# Reading a minibinder's interface with a bacterial CYTH domain

The starting design is a 72-residue, largely helical minibinder that lies across the strands and neighbouring loops of a bacterial CYTH domain-containing protein.

Target sequence: MEIERKFTIKELPVDLDSHTCLLIEQAYLNTDPVIRIRRQDDDYYLTYKGKGLMAREEYNLPLTREAYEHLLPKADGNIITKKRYLFPISVPSFREGYQPESMPSLTIELDVFEAPFAPLIIAEVEFPDKEMADAFLPPDWFLADVTLDKRYHNSNLSRMKDPASLQNSSSLQDPSFLQG

Starting binder sequence: SEEAIARLRRILEQMQEDLEDIRERSRGADPEERERYAEVYAFILAVSRALVRAVREDPALYDELVRRAGDD

The predicted pose of the binder on its target:
């Protein structure tokens, strides 16, 4: 998947608990070059991405749980912890005039963040190309397209001094919505 | 394969360039920043050693390790 769009949401889907849930924890040891550790359920790894703009190579080094736990306190910034729910889109909607060559298999990745970002919730959808991404019509329960809002990017969340500043998006940060 | 060897060479060169850049940035940094740069330097160095070791012990893993980096 090459193209991603990000959205805030109006409300949580009623069938949240019926979907696959991944437990994600990640932290940046450095952002340029990228040195990032991530836990996804029981898989732990370190990612290195080289500094620079051209032909950048990356390497994923598997970690033991012990190695991950040793490295985590060394994080340079906020630790990002979230539950990622996977919502398949059976019949995606597109703008009038767009017709995909074949029915796409799209999935909503609904990230429910924990402290310090709680109650932040971000929906992400990945597309095979830019034309499909641009044509995609989000479902009614999505709110704002924040794809280009760098505040919601993981590296920026990692470096954010005041995570509460995201709560100025009123519908995003309603605690009753998360508990309800 | 020759492609996998070329990718390995490129990523090791990339790591070496980053190590040199970190060293240069450290020279201009205050003591707290220098300590952080030293940790980053050590992380990159440890990753490079792990990659070389994996290739030496299992050459077939070489292709897998380099391909995995491209998929993330």
């Amino acid at each position: 998947m090459e193209i991603e769009r990000k959205f805030t949401i109006k409300e949580l889907p009623v069938d949240l608990d019926s979907h696959t849930c991944l437990l994600i924890e990640q932290a940046y040891l450095n952002t340029d070059p990228v040195i990032r550790i991530r836990r996804q359920d029981d898989d732990y790894y370190l990612t290195y991405k080289g500094k620079g703009l051209m032909a950048r190579e990356e390497y994923n080094l598997p970690l033991t749980r012990e190695a991950y736990e040793h490295l985590l306190p060394k994080a340079d910034g906020n630790i990002i912890t979230k539950k990622r729910y996977l919502f398949p889109i059976s019949v995606p909607s597109f703008r009038e005039g767009y017709q995909p060559e074949s029915m796409p298999s799209l999935t909503i990745e609904l990230d429910v963040f924990e402290a310090p970002f709680a109650p932040l919730i971000i929906a992400e959808v990945e597309f095979p190309d830019k034309e499909m991404a641009d044509a995609f019509l989000p479902p009614d329960w999505f709110l704002a397209d924040v794809t280009l809002d760098k505040r919601y990017h993981n590296s920026n969340l990692s470096r954010m001094k005041d995570p509460a500043s995201l709560q100025n998006s009123s519908s995003l940060q309603d605690p009753s919505f998360l508990q309800g | 394969s020759e492609e996998a060897i070329a990718r390995l060479r490129r990523i090791l060169e990339q790591m070496q360039e980053d190590l040199e850049d970190i060293r240069e940035r450290s020279r201009g940094a205050d003591p707290e920043e220098r300590e952080r740069y030293a940790e980053v330097y050590a992380f990159i160095l440890a990753v490079s050693r792990a990659l070389v070791r994996a290739v030496r012990e299992d050459p077939a893993l070489y292709d897998e390790l380099v391909r995995r980096a491209g998929d993330d």

The binder's first helix runs past target Glu57, Tyr48 and Pro33. Its second meets a hydrophobic patch including target Leu29, Ile35 and Tyr59, and its tail reaches target Asn60. All structures here, and all verdicts on whether binding improves, weakens or holds, come from computation rather than measurement. Each variant adds mutations to the best binder so far, called the working design.

## R25Y

What does tyrosine do at position 25, in the first helix? The variant ranks lower. Arg25 hydrogen-bonds to the backbone of target Asp32, whereas the tyrosine variant cannot be placed reliably. A rigid ring may be unable to reproduce arginine's flexible reach.

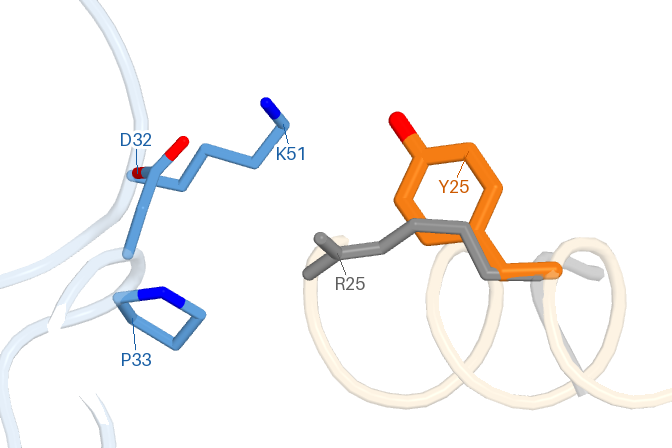
R25Y overlaid on the earlier pose near target Asp32, Pro33 and Lys51, with the old side chain gray, the new one orange and target residues blue. In every panel, a dashed line is a polar contact in that particular model; a bond that most other predictions lack is treated as absent in the text.

## D18K+V47F+A50F

How do a charge reversal and two aromatic rings fare? Together they are predicted to be severely damaging. Asp18 hydrogen-bonds to target Tyr48 and the Lys51 backbone, while Val47 and Ala50 in the second helix meet target Leu46, Tyr59 and Leu61. The variant has no dependable pose; charge repulsion or crowding could be responsible.

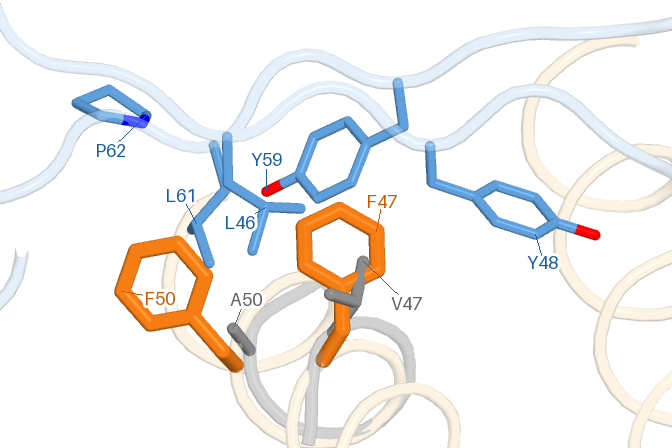
V47F and A50F overlaid on the earlier pose near target Leu46, Tyr59 and Leu61.

## V40H

What follows from histidine at position 40, in the second helix? The design ranks far lower. Val40 rests against target Asn30, and with histidine the binder's placement becomes uncertain. This spot probably suits a compact, nonpolar side chain better than a polar ring.

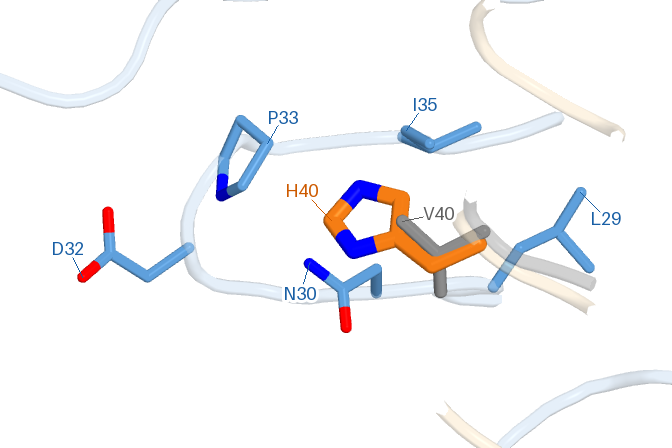
V40H overlaid on the earlier pose near target Leu29, Asn30 and Ile35.

## Q14R

How does arginine compare with glutamine midway along the first helix? It is predicted to be damaging. Gln14 lies against target Gly50 and hydrogen-bonds to the Glu57 backbone. No clear arrangement emerges with arginine, which may be too long for this space.

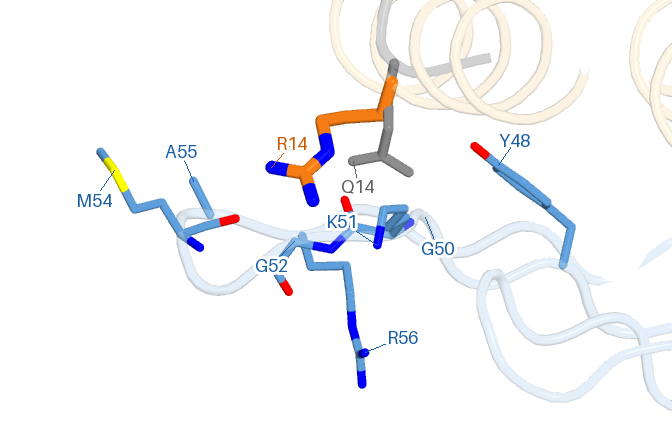
Q14R overlaid on the earlier pose near target Gly50, Lys51 and Met54.

## R36Q

What happens when position 36, in the second helix, becomes neutral? The ranking falls. Arg36 hydrogen-bonds to the backbones of target Leu29 and Lys74 and forms a salt bridge with target Asp76. Glutamine leaves the pose unresolved, plausibly because it lacks both the charge and the reach.

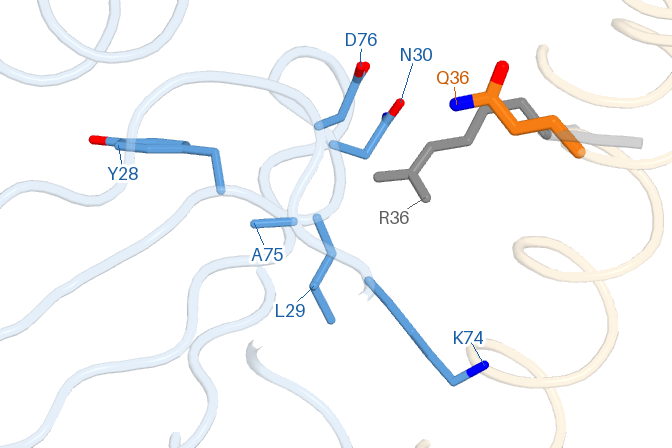
R36Q overlaid on the earlier pose near target Leu29, Lys74 and Asp76.

## R10W+L12Q+A60S

What comes of one aromatic and two polar substitutions? The combination is predicted to be highly advantageous and becomes the working design. Arg10's salt bridge with target Glu57 gives way to Trp10 nestling against target Leu53 and Met54. Positions 12 and 60 have no lasting target contact before or after.

The binder shifts: Ile11 and Gln14 leave target Glu57, Val47 reaches target Tyr48, and Arg67 pairs backbones with target Glu58. Burying tryptophan against a hydrophobic loop is a plausible explanation, but no mutation is tested alone.

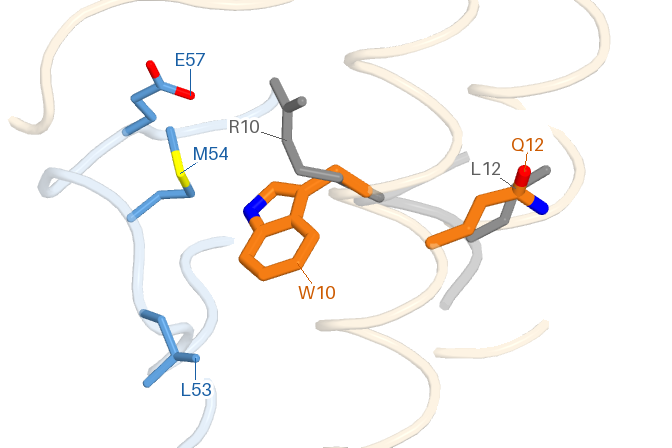
R10W and L12Q with target Leu53, Met54 and Glu57.

## R56E

Does reversing the charge at binder position 56 matter? The mutation is predicted to be tolerated, ranking about level, and is not carried forward. Neither side chain, here in the second helix, steadily engages the target, which probably explains the indifference despite some reshuffled contacts elsewhere.

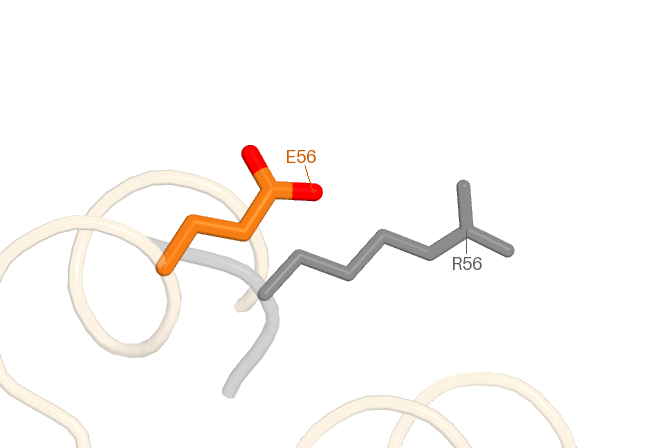
R56E, with no target residue near enough to draw.

## I11V+G28S+R53Q

How does the design respond to valine, serine and glutamine at these sites? It ranks lower. Val11 keeps Ile11's contact with target Tyr59, and positions 28 and 53 remain unengaged. Binder Arg36 loses its bond to the target Lys74 backbone but gains a salt bridge with target Asp76. These contacts do not explain the decline.

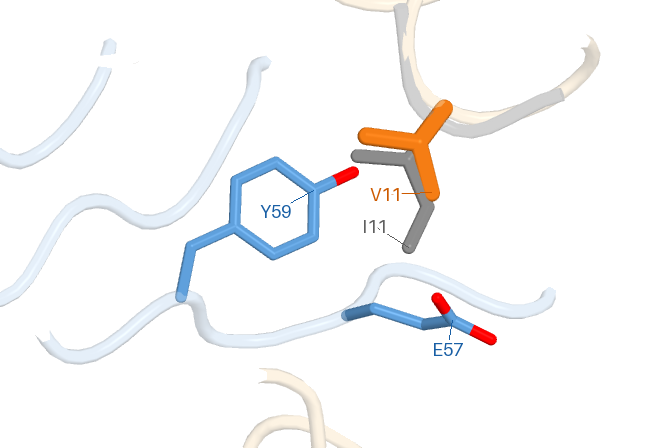
I11V beside target Glu57 and Tyr59.

## R36E

What about an acid at position 36? The predicted damage is large. Arg36 donates hydrogen bonds to the backbones of target Leu29 and Lys74, and the glutamate variant has no trustworthy placement. Like glutamine, it lacks arginine's positive tip, and it may additionally be repelled by target Asp76.

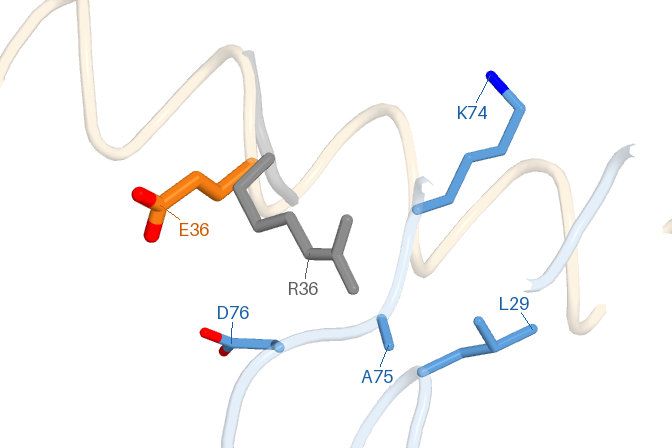
R36E overlaid on the earlier pose near target Leu29, Lys74 and Asp76.

## E39D+L51M+Y62A

Where do these mutations in the second and third helices leave the design? It lands far lower. Shortening Glu39 to aspartate loses the salt bridge with target Lys74. Met51 keeps Leu51's contact with target Tyr59, adding a hydrogen bond, but loses target Leu61. Ala62 gives up a faint touch on target Glu57. Reduced reach at 39 may contribute, though the effects cannot be separated.

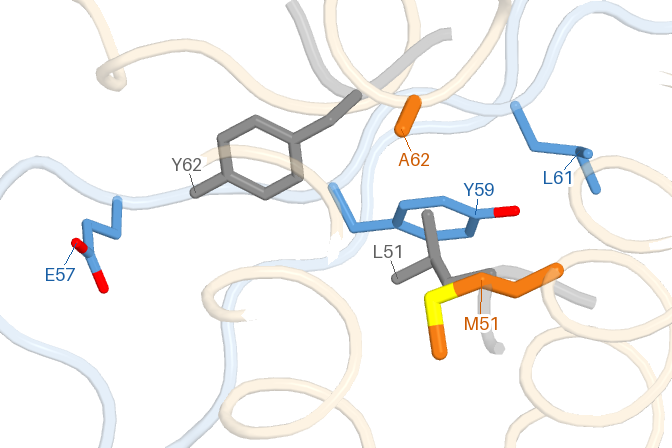
L51M and Y62A with target Glu57, Tyr59 and Leu61.

## D18F

How does phenylalanine perform at position 18? The variant ranks far below the working design. Asp18 sits against target Pro33 and hydrogen-bonds to target Tyr48; without it, the pose is doubtful. The ring cannot accept that bond and may crowd the site.

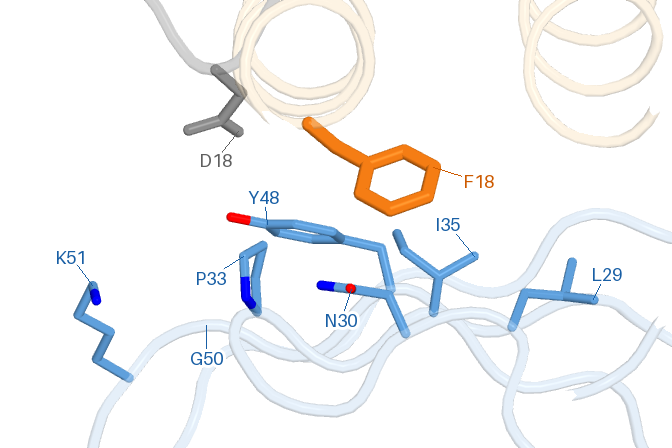
D18F among target Pro33, Tyr48 and Lys51.

## I11V+I22R+R68I

What results from mutating the first helix and the short terminal strand together? The set is predicted to be very damaging. Ile11 contacts target Tyr59, while Ile22 only grazes target Asp32 and Pro33, and Arg68 brushes target Met1 and Arg56. With no reliable model of the variant, the cause stays open.

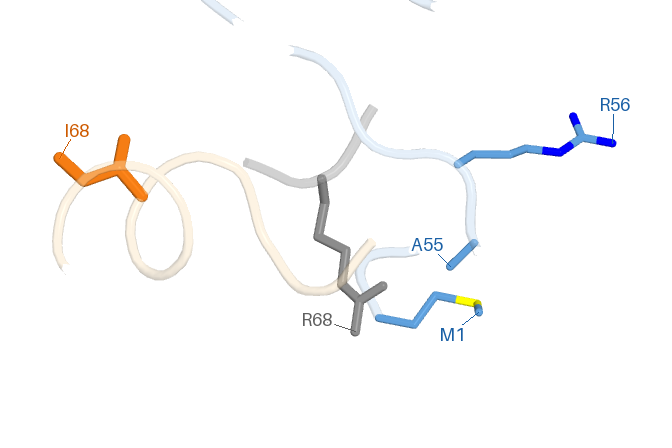
R68I overlaid on the earlier pose near target Met1, Ala55 and Arg56.

## Q14H+D18N+E39D

What is the effect of three polar-for-polar swaps? The ranking drops steeply. The original residues meet target Gly52, Tyr48 and Lys74, respectively, and the variant's position is unresolved. Asparagine removes the charge at 18 and aspartate shortens 39, so weakened polar pairing is possible, though neither is isolated.

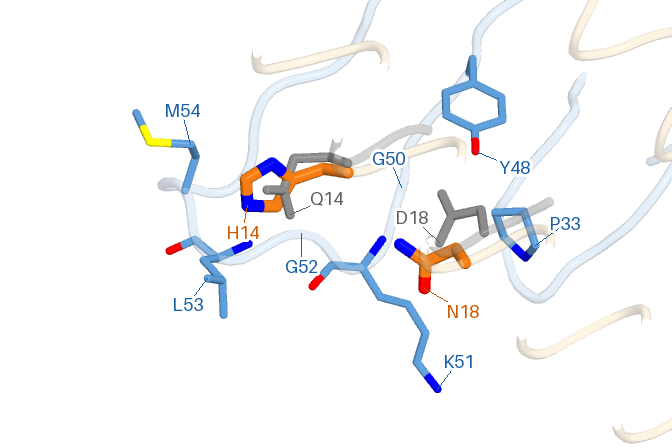
D18N and Q14H overlaid on the earlier pose near target Pro33, Tyr48 and Gly52.

## I11T+V47N+R67F

What if two helical positions turn polar and a strand position aromatic? Heavy damage is predicted. Ile11 touches target Tyr59, Val47 touches target Leu46, Tyr48 and Leu61, and Arg67 bonds through its backbone to target Glu58. No convincing pose remains, perhaps because polar groups suit these hydrophobic surfaces poorly.

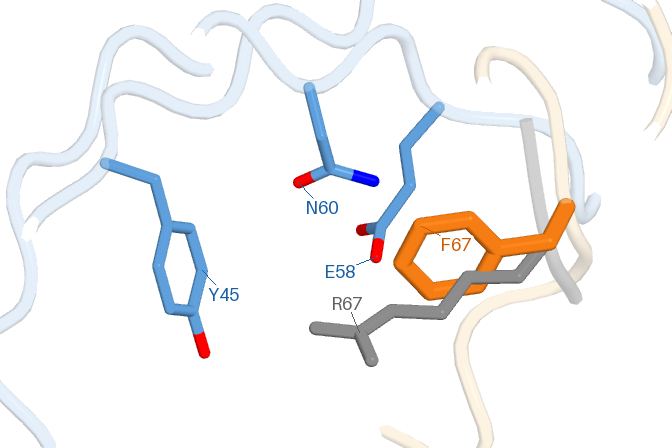
R67F near target Tyr45, Glu58 and Asn60.

## L65F+V66W+D72E

How do larger side chains toward the C-terminus fare? They rank much lower. Phe65 rests against target Asn60, Leu61 and Pro62 but lacks Leu65's backbone bond to Asn60. Trp66 keeps Val66's contacts with target Glu57 and Tyr59, and Glu72 loses Asp72's glancing ones. Binder Leu51 also leaves target Tyr59, so the added bulk may disturb the fit.

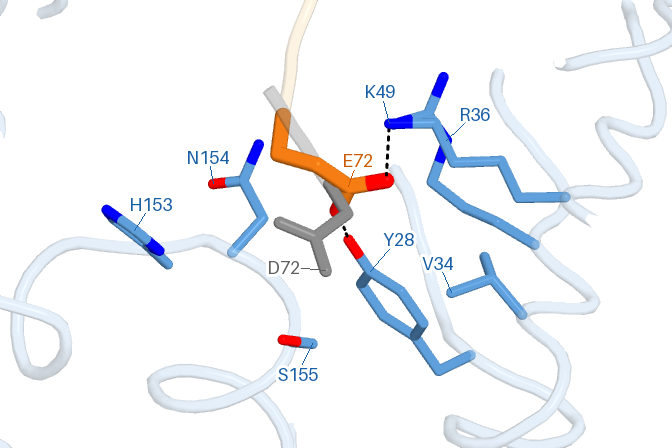
D72E near target Tyr28, Lys49 and His153.

## R7S

What does serine change near the start of the first helix? It is predicted to be strongly damaging. Arg7 only skims target Glu57, and Ser7 makes no lasting contact. The binder shifts, parting Ala50 from target Leu61 and Val66 from target Glu57. Arginine's charge may help orient it, but so faint a contact hardly explains the drop.

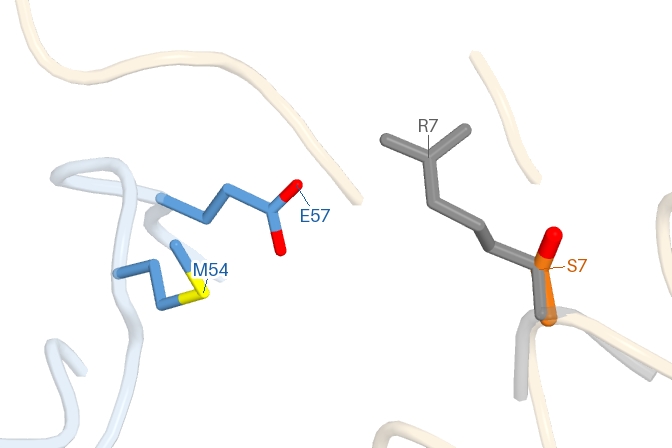
R7S near target Met54 and Glu57.

## Q14N+I22M+R25L

How do these three first-helix mutations play out? The variant falls far down the ranking. Gln14 meets target Gly52, Ile22 lightly touches target Pro33, and Arg25 bonds to the target Asp32 backbone. The new pose is uncertain. Leucine cannot make Arg25's bond, which may be part of the cost.

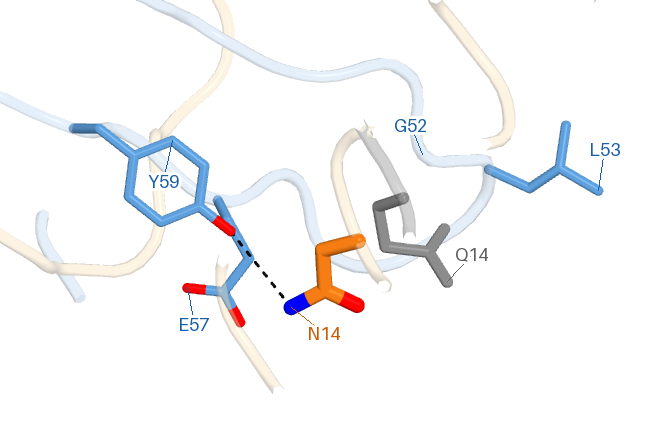
Q14N near target Gly52, Leu53 and Glu57.

## F43G

What happens when position 43, in the second helix, loses its side chain? The variant ranks far higher and becomes the working design. Phe43 presses against target Leu29, Ile35 and Lys74, whereas glycine only grazes target Ile35 and Leu46. Binder Ile22 now meets target Pro33, and binder Arg36 gains a salt bridge with target Asp76, although some other contacts are lost.

Glycine usually destabilizes helices, so the result is surprising. Removing the ring may let neighbouring residues settle more comfortably against the target.

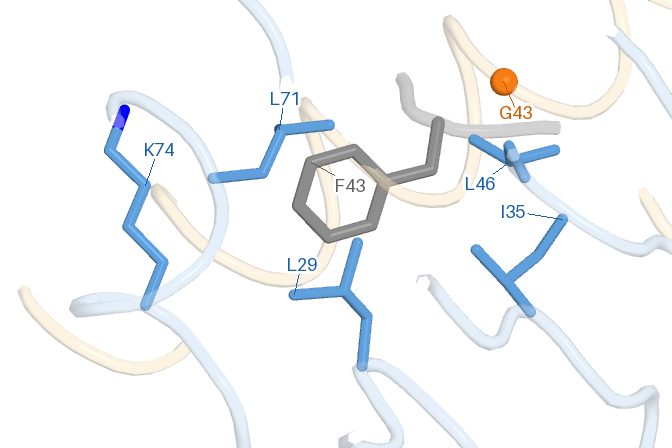
F43G with target Leu29, Ile35, Leu46 and Lys74.

## The final design

The best design overall carries R10W+L12Q+A60S+F43G. It ranks far above the start, with a confidently predicted interface.

Final binder sequence: SEEAIARLRWIQEQMQEDLEDIRERSRGADPEERERYAEVYAGILAVSRALVRAVREDPSLYDELVRRAGDD

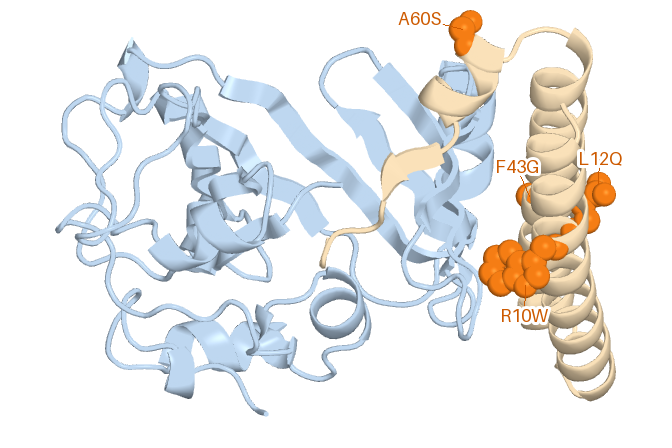
The final complex, with the target pale blue, the binder pale orange and side chains that differ from the start as orange spheres.

## What this target wants

The predictions favor hydrophobic contacts of modest bulk: binder Ile11, Val47 and Leu51 against target Tyr59, and Val40 against target Leu29 and Ile35. Position 43 does better as glycine than as phenylalanine. Trp10 suits target Leu53 and Met54 in the model, though its own contribution is untested.

Around these, the favored polar residues are binder Arg7 for target Glu57, Asp18 for Tyr48, Arg25 for the Asp32 backbone, Arg36 for Leu29 and Asp76, and, less certainly, Glu39 for Lys74. Binder residues 65, 67 and 69 add backbone pairing along target residues 56 to 60.

The predictions argue against rings at binder positions 18, 25 and 40, arginine at 14, and removing the positive charge at 7 or 36.